# Nanobody mutations against an alphaproteobacterial dihydroneopterin aldolase/epimerase domain-containing protein

Target sequence: MQPLARPLPHPLPDAQPRDAGQVVLVVRDLVVTTLIGIYDYEYVKPQRLRLNLELALTADTDRPWTHADLVATASQIVTEGHTNLLECLAERLATALLSDGRAAMALIRLEKLDAFAECEAVGVEIVRAA

Starting nanobody, numbered sequentially like the target: QVQLQESGGGLVQAGGSLRLSCATSTHLSSFRAVAWFRQAPGKEREFVAVLALRDGITDYANSVKNRFTISRDNAKNTVYLQMNSLKPEDTAVYYCAALPRGPGPGYTYKSMNWGQGTQVTVSS

All structures and binding outcomes here are computational estimates, and none has been measured.

## Y to L at positions 107 and 109

The predicted effect was positive, and this variant became the incumbent. In CDR3, Y107 had only grazed target Y43, whereas L107 rested against it and made a backbone hydrogen bond with target H82. Position 109 traded firm contact with target L35 for light contact with L35 and V44, and binder L99 reached V44. Smaller side chains may have let the loop settle closer.

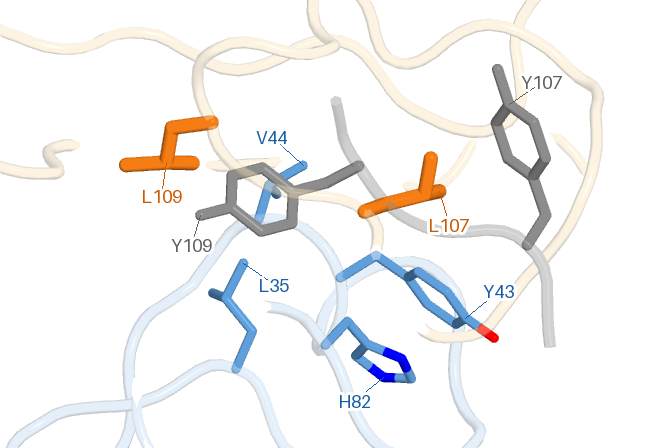
Y to L at positions 107 and 109 near target L35, Y43, V44 and H82, with old side chains gray, new ones orange and target residues blue. Here and below, any dashes link polar atoms that lie close in one sampled model; the description keeps to bonds found in a majority of the models.

## D to W at position 59, G to Q at position 106

This pair had a strongly negative predicted effect. In the incumbent, CDR2's D59 formed a salt bridge with target K45, and CDR3's G106 made a backbone hydrogen bond with target H82. The variant could not be placed reliably. Losing the charge pair or crowding the glycine site could each have been responsible.

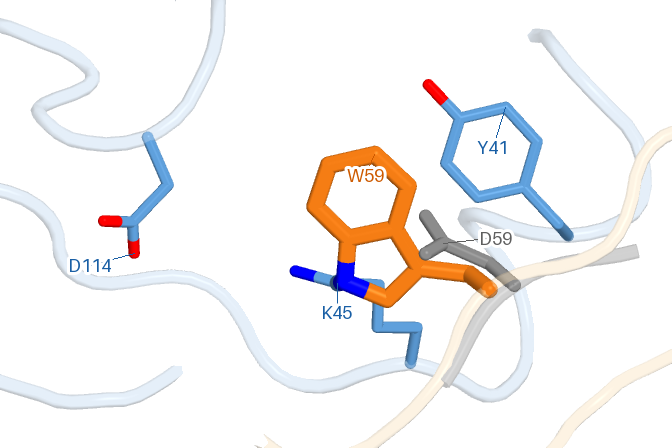
D to W at position 59, with target Y41, K45 and D114.

## L to S at position 109

The predicted effect was negative. L109 had lightly touched target L35 and V44, but serine kept no consistent contact, and binder L107 lost its backbone bond to target H82. Even a modest hydrophobic contact here seemed to steady CDR3.

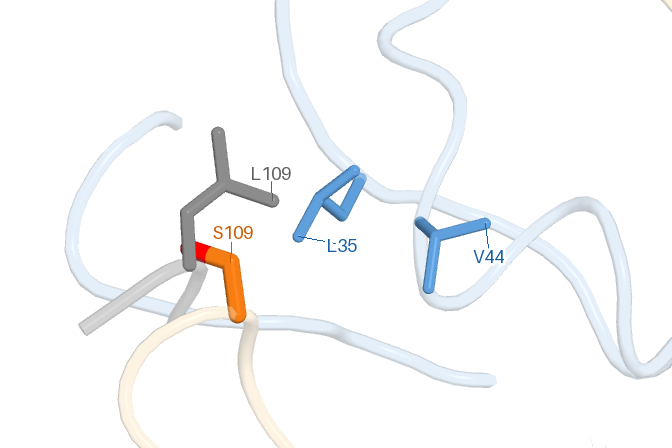
L to S at position 109, beside target L35 and V44.

## L to S at position 107

Here the predicted effect was positive, making this the incumbent. Serine gave up leucine's contact with target Y43 but kept the backbone bond to H82, while binder L109 settled against target V44. The backbone at 107 apparently mattered more than side-chain bulk.

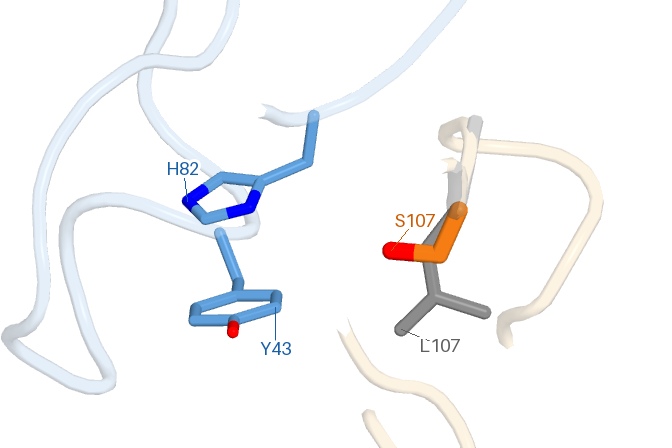
L to S at position 107, with target Y43 and H82.

## R to Y at position 32, R to E at position 54

The predicted effect was strongly negative. R32 in CDR1 had lain against target D40 and Y43, and both it and R54 in CDR2 had formed salt bridges with D40. No dependable binding mode remained. Removing both positive charges and adding a negative one probably suited that aspartate poorly, though neither mutation was tested alone.

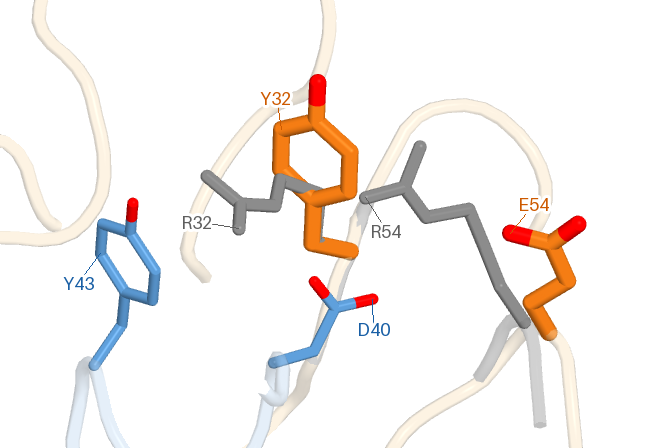
R to Y at position 32 and R to E at position 54, near target D40 and Y43.

## A to L at position 52, G to V at position 106

Together these had a strongly negative predicted effect. CDR2's A52 had skimmed target D40 and Y41, and G106 had bonded to the H82 backbone. The variant yielded no credible complex, possibly because one or both sites lacked room for a branched side chain.

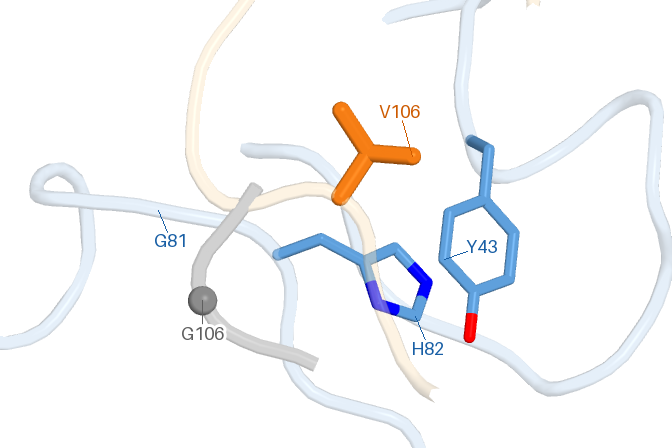
G to V at position 106, with target Y43, G81 and H82.

## A to F at position 35, S to L at position 107

For this variant, the predicted effect was strongly negative. CDR1's A35 had sat against target V44 and S107 had bonded to target H82, but now the placement was uncertain. Leucine at 107 simply restored the previous incumbent, which had docked, so phenylalanine caused the further decline. Its ring probably took space that V44 needed.

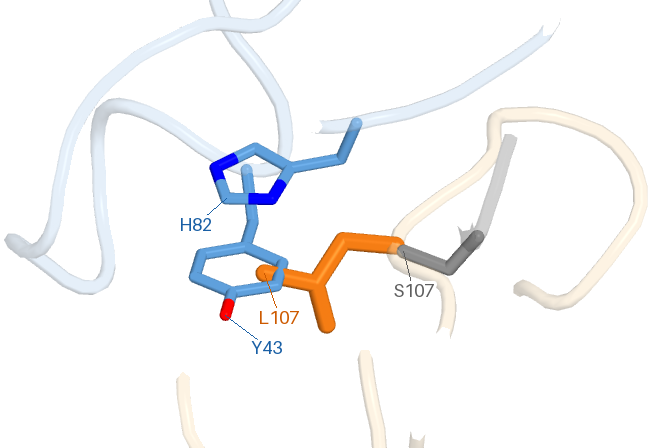
S to L at position 107, shown against target Y43 and H82.

## R to A at position 32, S to L at position 107

The predicted effect of this combination was strongly negative, with no trustworthy complex. Because L107 had been tolerated in an otherwise identical design, the comparison singled out position 32. Alanine could replace neither arginine's salt bridge with target D40 nor its reach to Y43.

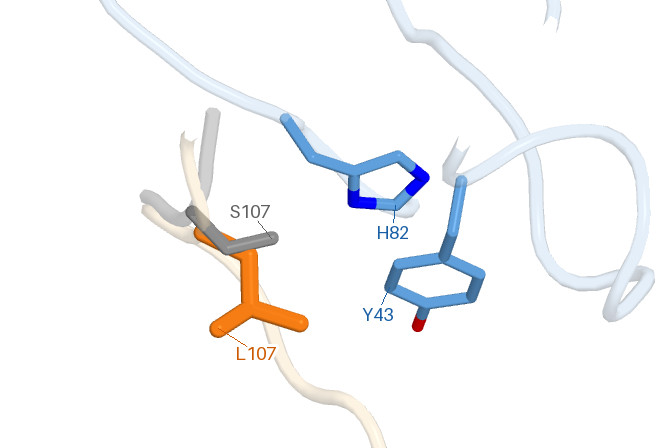
S to L at position 107, next to target Y43 and H82.

## G to T at position 106

This mutation had a negative predicted effect. Threonine only brushed target H82, and the backbone bonds to it from binder positions 106 and 107 both disappeared. Glycine likely permitted a close approach or backbone shape that threonine could not, consistent with the earlier glutamine and valine variants.

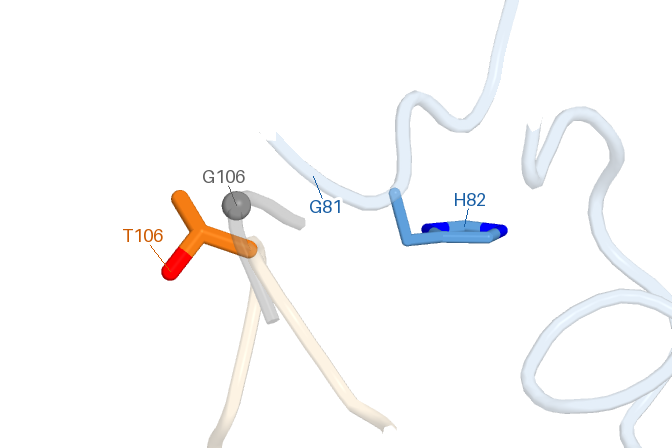
G to T at position 106, with target G81 and H82.

## G to K at position 104, L to V at position 109

The predicted effect proved strongly negative. In CDR3, G104 had grazed target Y43, and L109 had nestled against target L35 and V44. Neither replacement held a contact, and both backbone bonds to target H82 vanished. Valine may have been too short, or lysine may have reshaped the loop.

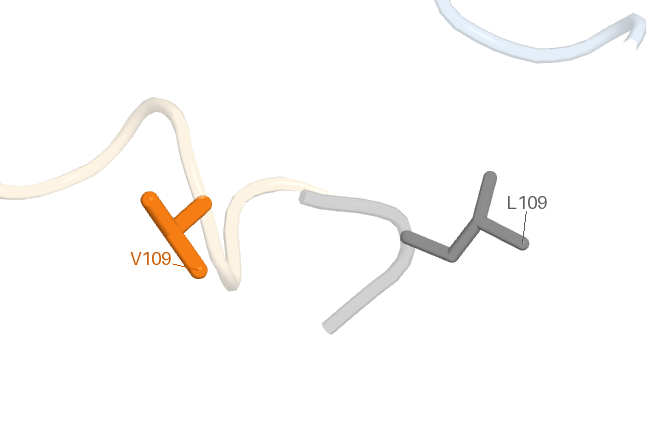
L to V at position 109, with no target residue close enough to be drawn.

## P to A at position 100, G to S at position 104

Overall, the predicted effect was negative. Position 100 had no lasting target contact with either residue. S104 met target Y43 more fully than glycine had, and binder T108 joined it, but S107 lost its bond to target H82 and L109 left V44. Changing a proline and a glycine may have shifted CDR3 away from more useful contacts.

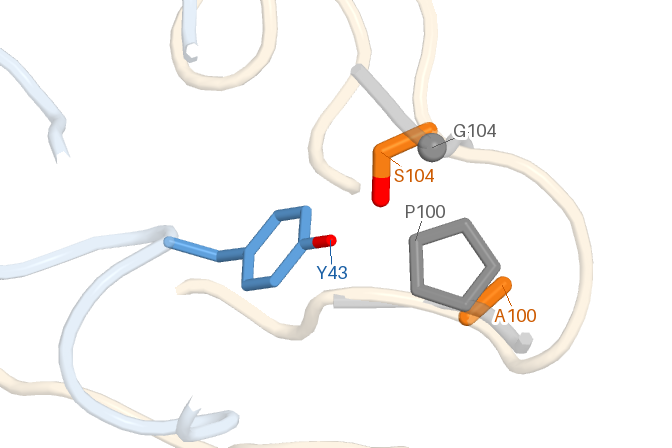
P to A at position 100 and G to S at position 104, with target Y43.

## I to P at position 57

A strongly negative predicted effect followed. CDR2's I57 had leaned against target Y41, whereas the proline variant found no convincing placement. Proline restricts the backbone and lacks an amide hydrogen, so it may have distorted CDR2.

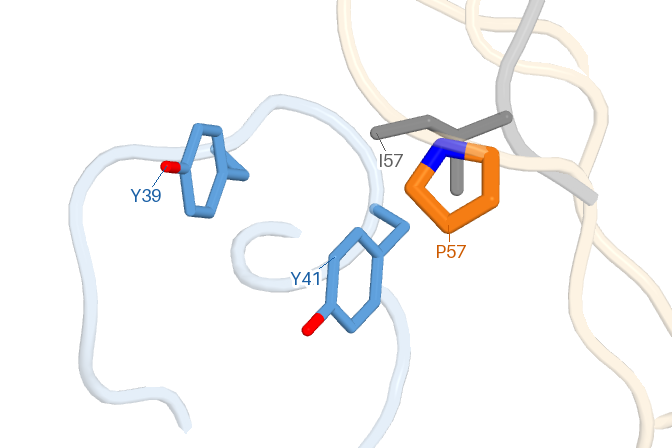
I to P at position 57, near target Y39 and Y41.

## I to K at position 57, M to L at position 112

The predicted effect was positive, and the incumbent now carried both mutations. K57 kept the contact with target Y41, plausibly through its long aliphatic stem, and CDR3's L112 stayed against target V44 as methionine had. Binder L99 gained contact with target D40, while R32 left Y43. These small shifts did not clearly explain the gain or assign it to either mutation.

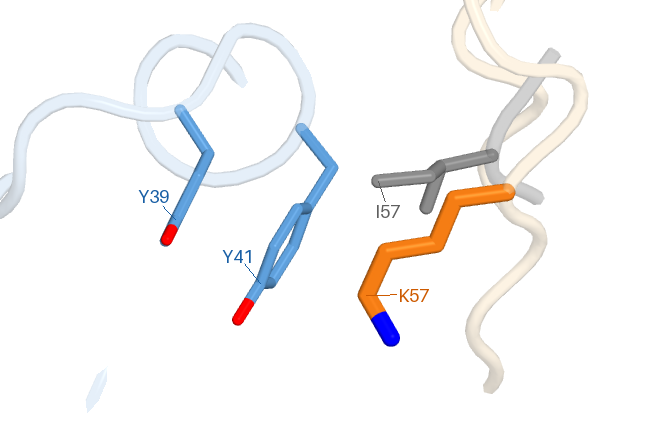
I to K at position 57, near target Y39 and Y41.

## P to L at position 103, T to S at position 108

These CDR3 mutations had a negative predicted effect. Position 103 grazed target Y43 before and after. T108 had lightly touched target L35, E80 and G81, while serine reached only L35. Such faint contacts explained little, though losing proline's rigidity might have contributed.

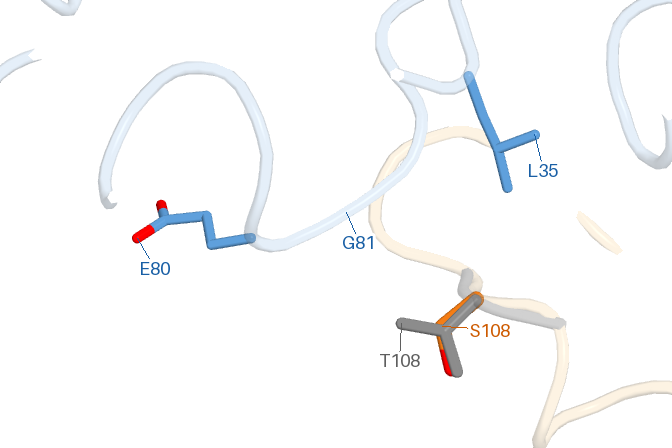
T to S at position 108, with target L35, E80 and G81.

## L to H at position 99, S to T at position 107

The pair's predicted effect was strongly negative. In CDR3, H99 retained leucine's contacts with target Y43 and V44 but not D40, and T107 kept the bond to H82. Binder R32, A33 and F37 gained contacts with target Y43, V44 and P46, respectively, while binder F47 and L109 lost V44. A polar ring beside that valine may have disturbed the hydrophobic fit, although threonine could have shared responsibility.

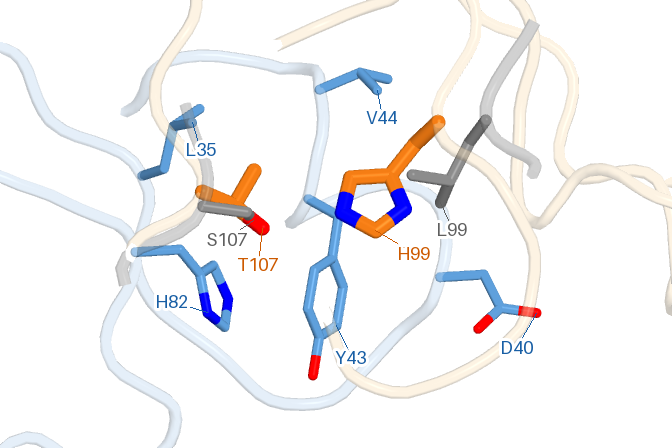
L to H at position 99 and S to T at position 107, with target L35, D40, Y43, V44 and H82.

## S to Y at position 107

Restoring the original tyrosine had a negative predicted effect. It kept serine's backbone bond to target H82, added contacts with L35, Y43 and H82, and hydrogen-bonded to the Y43 backbone. Binder F37 reached target V44, and P103 reached Y43. However, G106 lost its bond to H82 and L99 left target D40, suggesting that the ring gained contacts at its neighbors' expense.

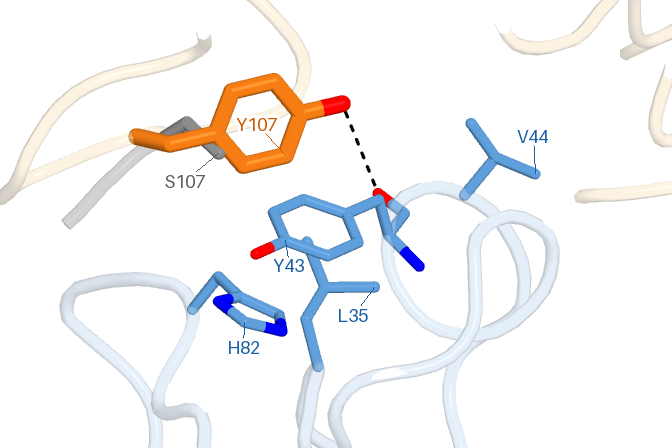
S to Y at position 107, with target L35, Y43, V44 and H82.

## The final design and what the predictions favored

The best design carried I to K at position 57, Y to S at position 107, Y to L at position 109 and M to L at position 112. Its interface was confidently modelled, and its predicted gain over the start was large.

Final sequence: QVQLQESGGGLVQAGGSLRLSCATSTHLSSFRAVAWFRQAPGKEREFVAVLALRDGKTDYANSVKNRFTISRDNAKNTVYLQMNSLKPEDTAVYYCAALPRGPGPGSTLKSLNWGQGTQVTVSS

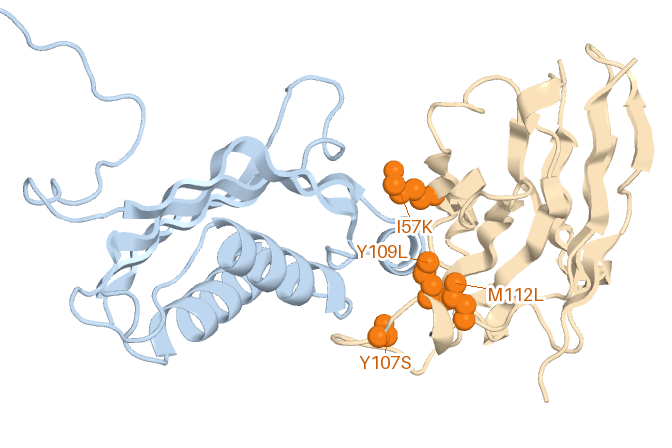
The whole final complex, with the target pale blue, the binder pale orange and side chains that differ from the start as orange spheres.

The predictions favored a nonpolar pocket around the target's helical V44, built from a small A35, framework F47, V50 and leucines at 99, 109 and 112. Binder L99 also met target Y43, L109 reached L35, and V50 and K57 lay against Y41. Complementary charges flanked this pocket: binder R32 paired with target D40, and binder D59 with target K45, though D59's value was never isolated. At the target's H82 loop, glycine at 106 and serine at 107 supported paired backbone hydrogen bonds.

The predictions disfavored removing R32, adding bulk at 35, 106 or 107, shortening L109 and placing proline at 57. Extra contacts did not compensate in variants that loosened the hold on target V44 or the H82 backbone.